# A helical minibinder for transmembrane protein 254

A lone glutamate sits among the mostly hydrophobic side chains of this site on Branchiostoma transmembrane protein 254, with lysines around the margins. The binder is a 74-residue minibinder built from two helices and a loop.

Target: MAAPMAGGEPFFRRASPFWMSFITVGFTIFGFAVYAPQSVPWYMLGPVGTLTQHLIKNYPAQLYKGFWVAWGIHTVEAVIAAILTGVKNIGGVTRLKWIVQTQLFGLASLYMLILYKPKAKAS

Starting binder: NPEEEQEEEDLKKLEELERLMTSALSFVTSIAEAGAEVDGDPEGVDFVLLAAAAELLVIKRLIKEEIRERRAAQ

Here is the predicted structure of the unmutated complex.
Amino acid sequence: MAAPMAGGEPFFRRASPFWMSFITVGFTIFGFAVYAPQSVPWYMLGPVGTLTQHLIKNYPAQLYKGFWVAWGIHTVEAVIAAILTGVKNIGGVTRLKWIVQTQLFGLASLYMLILYKPKAKAS
Amino acid sequence: NPEEEQEEEDLKKLEELERLMTSALSFVTSIAEAGAEVDGDPEGVDFVLLAAAAELLVIKRLIKEEIRERRAAQ
């Protein structure tokens, strides 16, 4: 039940664990770079840390803008998910799951909802 | 034909969503261009907003393909 095949729960599909992890780690790094850059030993993070230090030093306004634009886009995508779940006859808790997953993970979640073909031509 | 009317209504909702996506894309692109002009850097296109626009474009194209597939199945 926790991760059934599409045939068992065709109206909800969890985003890839890889993309969920990548996005979570990325937003965490992003948030620290914007709001607490001194809290992270960036030199220990390899190329990602080197790039982030460069951005903190040279492009702090762009980091701040980028962080909030990214969340803004996720919100737009979550609204699209709310509309698409309505069109595809997905309701109740499942609809909420799509909206929340899309708010957190954006296109990595929404992509699957867009491509989902409801069998509701039959149901 | 209730089933045909429901499918046509769903298609209209998808088409409306595509039009909203086109408007959103135009809005984001306009803001990115306006920001570059205000900052006084004509080559300083706001890459953050361009990346956002690219993502919206992908979504719009996927929705358009869904509409095309549903119409072809009629």

All structures and binding effects here are computed, not measured, and may be mistaken.

Initially, the binder's first helix lies against target Ile80, Ile83, Leu84 and Val87. Its second crosses target Val69, Ile73, Leu107, Ile114 and that glutamate, Glu77. Each mutant is compared with the baseline, the best design so far.

## Glu55Gln/Glu66Lys

What's the likely effect of Glu55Gln/Glu66Lys? A large loss in predicted binding. Gln55 would remove a like-charge pairing with target Glu77, while Lys66 might repel target Lys88. No reliable complex emerges, so contacts cannot settle the cause.

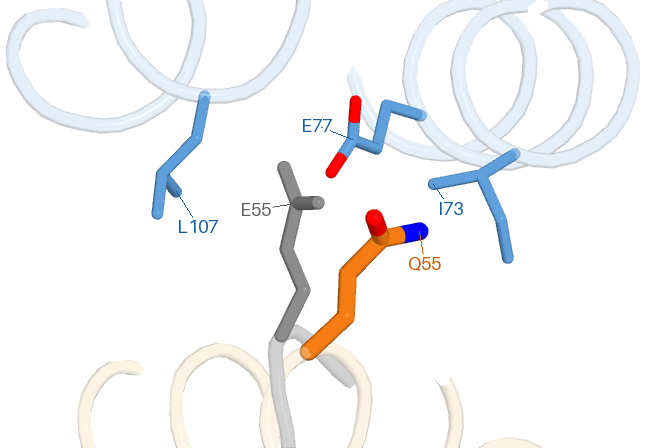
Glu55Gln overlaid on the baseline near target Ile73, Glu77 and Leu107, with the old side chain gray, the new orange and target residues blue. In every panel, a dashed line is a polar contact in that particular model; some don't hold up in repeat predictions, and the text doesn't count them.

## Asp10Met/Val48Ser/Glu55Leu/Ile59Asn

Does Asp10Met/Val48Ser/Glu55Leu/Ile59Asn cost any binding? Yes, a great deal is predicted to go, and the binder's placement becomes uncertain. Binder Ile59 had nestled among target Ile80, Leu107, Leu110 and Ile114, poor surroundings for polar asparagine, though any of the changes could contribute.

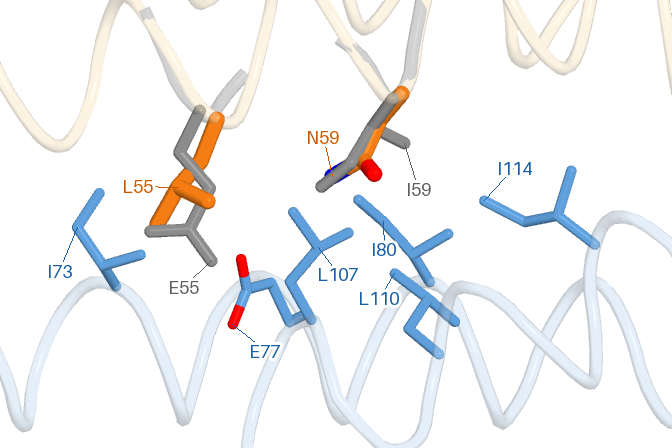
Ile59Asn and Glu55Leu overlaid on the baseline near target Glu77, Leu107 and Ile114.

## Asp10Asn/Met21Ile

Does Asp10Asn/Met21Ile improve recognition? Yes, modelled recognition improves greatly, making this the baseline. Position 10 still meets target Val87 and position 21 target Ile80, while binder Ile63 gains target Leu84. Both a neutral amide and a branched hydrocarbon plausibly suit this greasy surface.

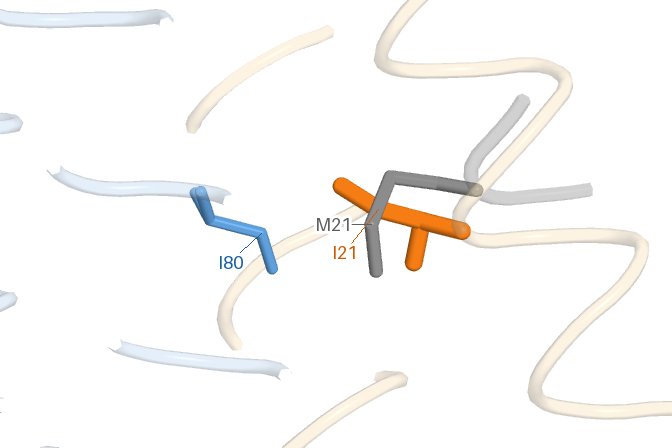
Met21Ile beside target Ile80.

## Leu14Phe/Ala52Phe

Is the interaction likely to be reinforced by Leu14Phe/Ala52Phe? No, it is predicted to be badly undermined, leaving no dependable complex. In the starting design these positions touch target Val87 and Ile73, and rings may be too bulky there.

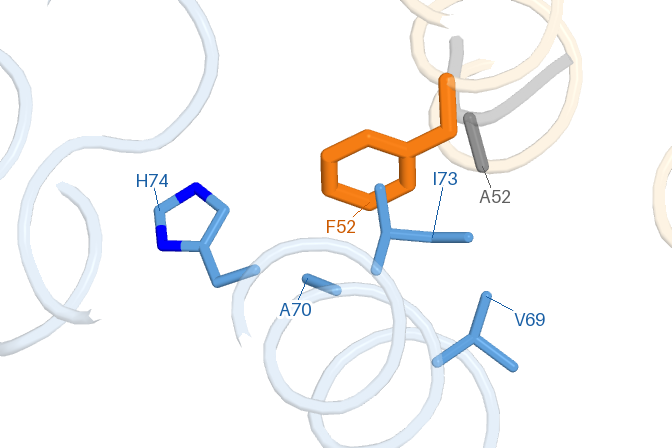
Ala52Phe near target Val69, Ala70, Ile73 and His74.

## Asp39Glu/Val58Phe

Imagine the baseline with Asp39Glu/Val58Phe: how would its affinity compare? Predicted affinity is roughly unchanged, and the baseline stays. Binder position 39 loses its salt bridge to target Lys65, while Phe58 reaches target Leu107, which valine did not. The effects may offset each other.

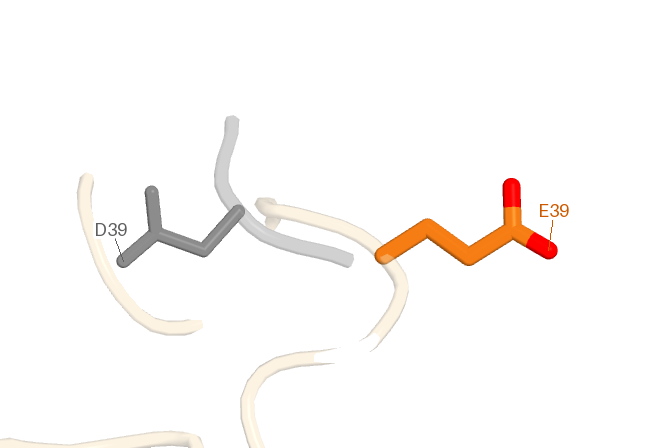
Asp39Glu, with the old binder overlaid on the new complex and no target residue close enough to draw.

## Glu3Tyr/Leu14Trp/Leu49Ile/Arg70Ile

Is the Glu3Tyr/Leu14Trp/Leu49Ile/Arg70Ile mutant a better binder? No, it is predicted to be far poorer, without a trustworthy placement. Binder Leu14 and Leu49 had contacted target Val87 and Val69. Another aromatic at 14 suggests crowding, but does not isolate it.

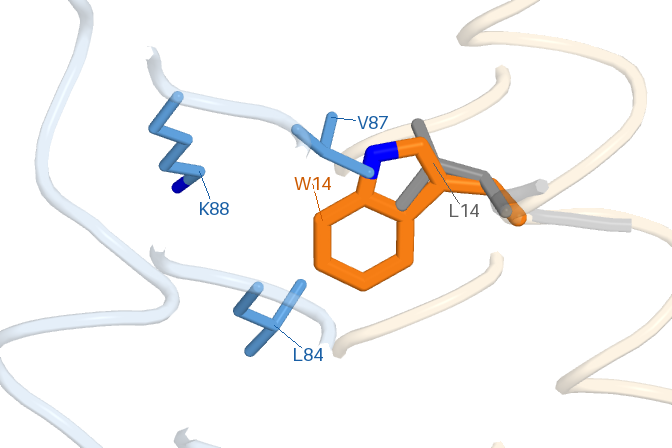
Leu14Trp overlaid on the baseline near target Leu84, Val87 and Lys88.

## Glu3Lys/Glu69Arg

What should we expect from Glu3Lys/Glu69Arg? A large drop in computed binding. Binder Glu69 formed a salt bridge with target Lys117; arginine puts a positive charge there instead, and binder Ile59 loses target Ile114. Repulsion is the likeliest cause, since position 3 makes no lasting contact either way.

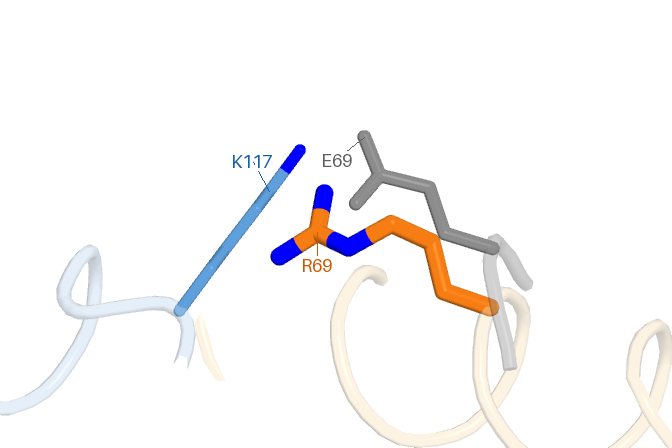
Glu69Arg beside target Lys117.

## Asp39Gly/Asp41Glu

Does Asp39Gly/Asp41Glu carry a cost? No, predicted binding holds, and the baseline stays. Binder position 39 gives up target Lys65, Leu56 loses target Ile73, and position 41 still only grazes target Tyr59. That loop salt bridge appears dispensable.

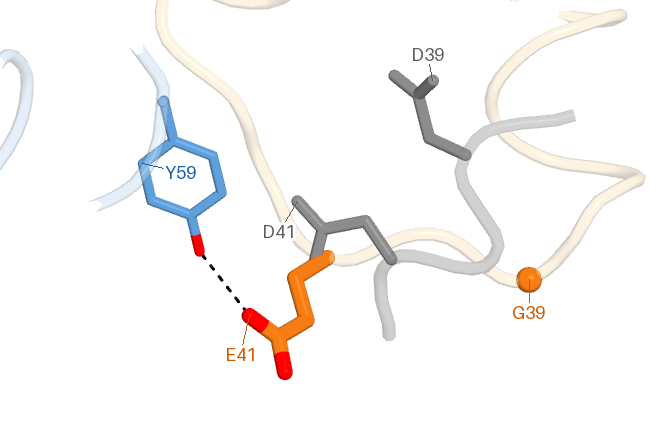
Asp39Gly and Asp41Glu near target Tyr59, with the old binder overlaid on the new complex.

## Glu3Asp/Lys13Tyr

Does Glu3Asp/Lys13Tyr sharpen recognition? No, modelled recognition worsens. Binder Lys13 rested against target Val87, which tyrosine only skims; lysine's flexible hydrocarbon stem may fit better than a ring. Asp3 adds just a faint touch on target Lys121 and Ala122.

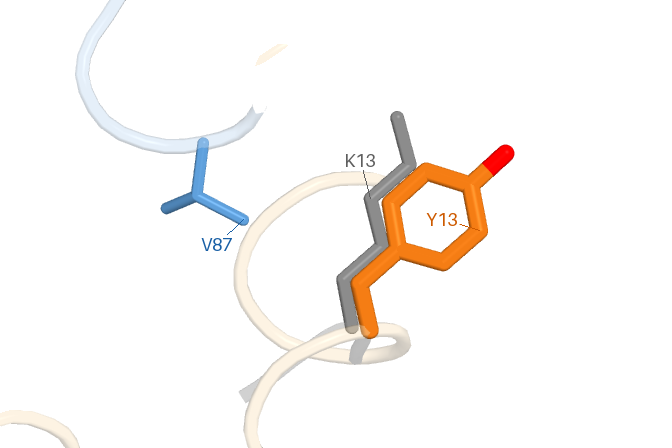
Lys13Tyr beside target Val87.

## Leu17Ala/Leu57Arg

Is Leu17Ala/Leu57Arg likely to strengthen the interaction? Yes, it is predicted to be stronger, and this becomes the baseline. Leu17 contacted target Ile80, Ile83 and Leu84; alanine keeps only Ile83. However, binder Leu20 gains target Val76 and Val79, and Ala24 gains Val76, although the second helix sheds some contacts. The smaller residue may let the first helix settle differently. Position 57 stays off the interface.

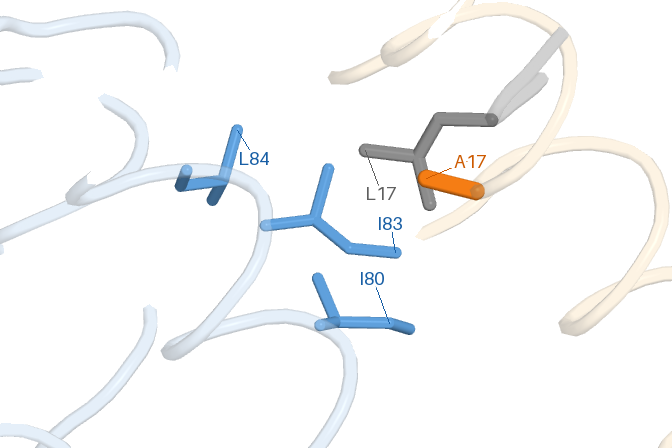
Leu17Ala near target Ile80, Ile83 and Leu84.

## Lys13Leu/Ala17Gly/Val45Thr/Glu66Pro

How would affinity compare with Lys13Leu/Ala17Gly/Val45Thr/Glu66Pro? It is predicted to be far lower. Binder position 13 leaves target Val87, Gly17 hardly reaches target Ile83, and position 66 loses the salt bridge it now makes with target Lys117. Glycine and proline also tend to destabilize helices.

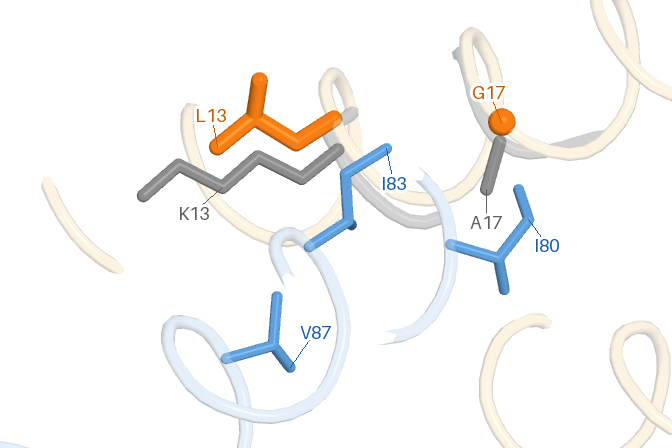
Ala17Gly and Lys13Leu near target Ile80, Ile83 and Val87.

## Ala24Leu/Val28Met/Asp39Gln/Ile59His

Does Ala24Leu/Val28Met/Asp39Gln/Ile59His make a better binder? No, a much poorer one is predicted. Binder position 24 shifts from target Val76 to Ile73, and position 39 loses a hydrogen bond to target Gln62. His59 trades target Glu77, Leu107 and Leu110 for Tyr111 and Ile114. Added bulk and polarity may displace both helices.

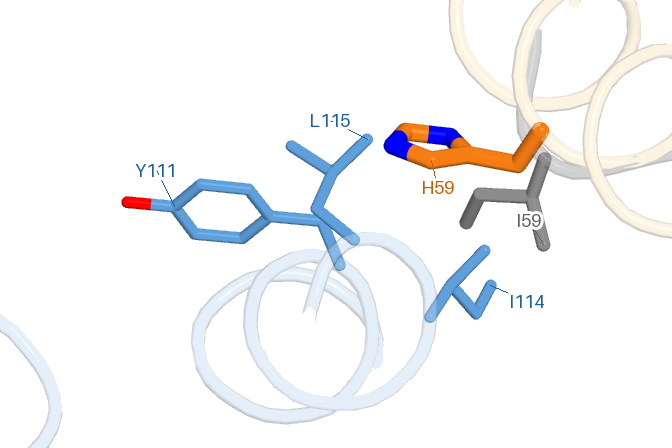
Ile59His near target Tyr111, Ile114 and Leu115, with the old binder overlaid on the new complex.

## Ile21Ala/Ala32Arg/Glu55Asp/Val58Phe

What's the likely effect of Ile21Ala/Ala32Arg/Glu55Asp/Val58Phe? A gain in predicted binding, giving a new baseline. Binder Phe58 reaches target Leu107, while Asp55 remains near target Glu77 but loses a hydrogen bond to the Leu107 backbone. Ala21 only brushes target Ile80, and Arg32 makes no lasting contact.

Elsewhere, binder Ile31 meets target Lys65, Asp41 forms a salt bridge to it, and Pro42 finds target Leu55, though Glu66 loses target Lys117. Better seating of the loop may help, but no single change can claim the gain.

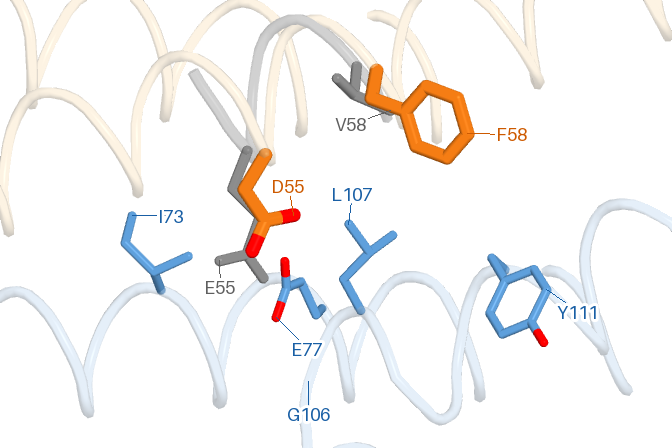
Glu55Asp and Val58Phe near target Glu77, Leu107 and Tyr111.

## Ala24Tyr/Leu56Lys

Does Ala24Tyr/Leu56Lys cost any binding? Yes, the predicted loss is large. Binder Leu56 covered target Ile73, which charged lysine scarcely reaches. Tyr24 touches target Ile73 and Val76, but binder Leu20 and Val28 lose their contacts, as though the ring props the helix away.

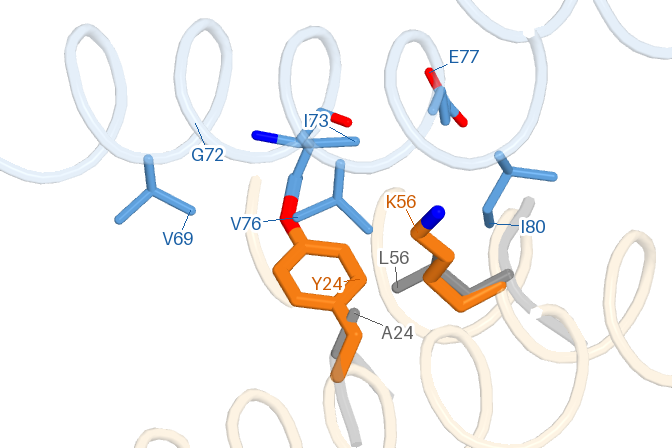
Ala24Tyr and Leu56Lys near target Ile73, Val76 and Glu77.

## Asn10Asp/Asp55Glu

Does Asn10Asp/Asp55Glu improve recognition? No, modelled recognition is about the same, and the baseline stays. Both reversions keep their neighbors: target Val87 for position 10, and target Glu77 and Leu107 for 55. Unless their effects cancel, neither appears essential to the current interface.

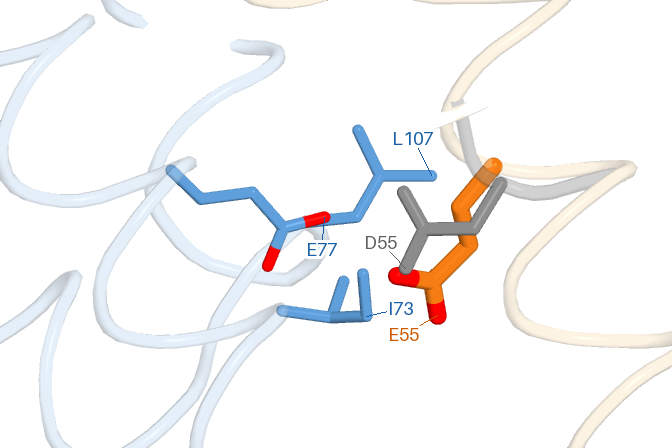
Asp55Glu near target Ile73, Glu77 and Leu107.

## Asn10Val/Asp41Ala

Is Asn10Val/Asp41Ala likely to reinforce the interaction? No, it is predicted to weaken, so the baseline stands. Val10 makes only glancing contact with target Val87. Ala41 cannot bridge to target Lys65, and the contacts of binder Ile31 and Pro42 disappear too, suggesting the acid now anchors the loop.

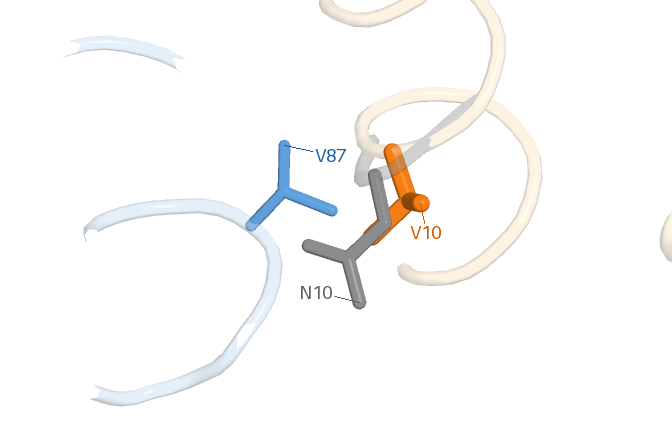
Asn10Val beside target Val87.

## What the predictions favor

The best design is the Ile21Ala/Ala32Arg/Glu55Asp/Val58Phe mutant, which also carries Asp10Asn, Leu17Ala and Leu57Arg. Its modelled interface is confident, and its predicted binding is far better than the start's.

Final binder: NPEEEQEEENLKKLEEAERLATSALSFVTSIREAGAEVDGDPEGVDFVLLAAAADLRFIKRLIKEEIRERRAAQ

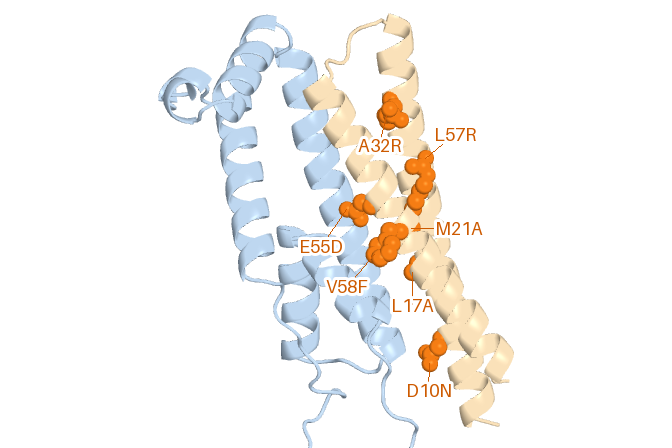
The final complex, with the target pale blue, the binder pale orange and side chains differing from the start as orange spheres.

Because changes came in groups, each preference is an inference. The predictions favor a close-fitting hydrophobic center. On the binder's first helix, that means alanine at 17 and 24 and leucine at 20 against target Val76, Val79, Ile80 and Ile83, with Lys13 and Leu14 against target Val87. On the second, Leu49 and Leu56 cover target Val69 and Ile73, while Phe58, Ile59, Leu62 and Ile63 cover the patch around target Leu107 and Ile114.

At the margins, they favor acids facing lysines: binder Asp41 with target Lys65 and Glu69 with target Lys117, joined in the final model by Glu66 with target Lys88 and Glu3 with target Lys121. Either acid is tolerated at binder 55, despite nearby target Glu77.

They argue against aromatic rings at binder 13, 14, 24 and 52, polar residues at 56 and 59, positive charge at 66 and 69, and glycine or proline within the helices.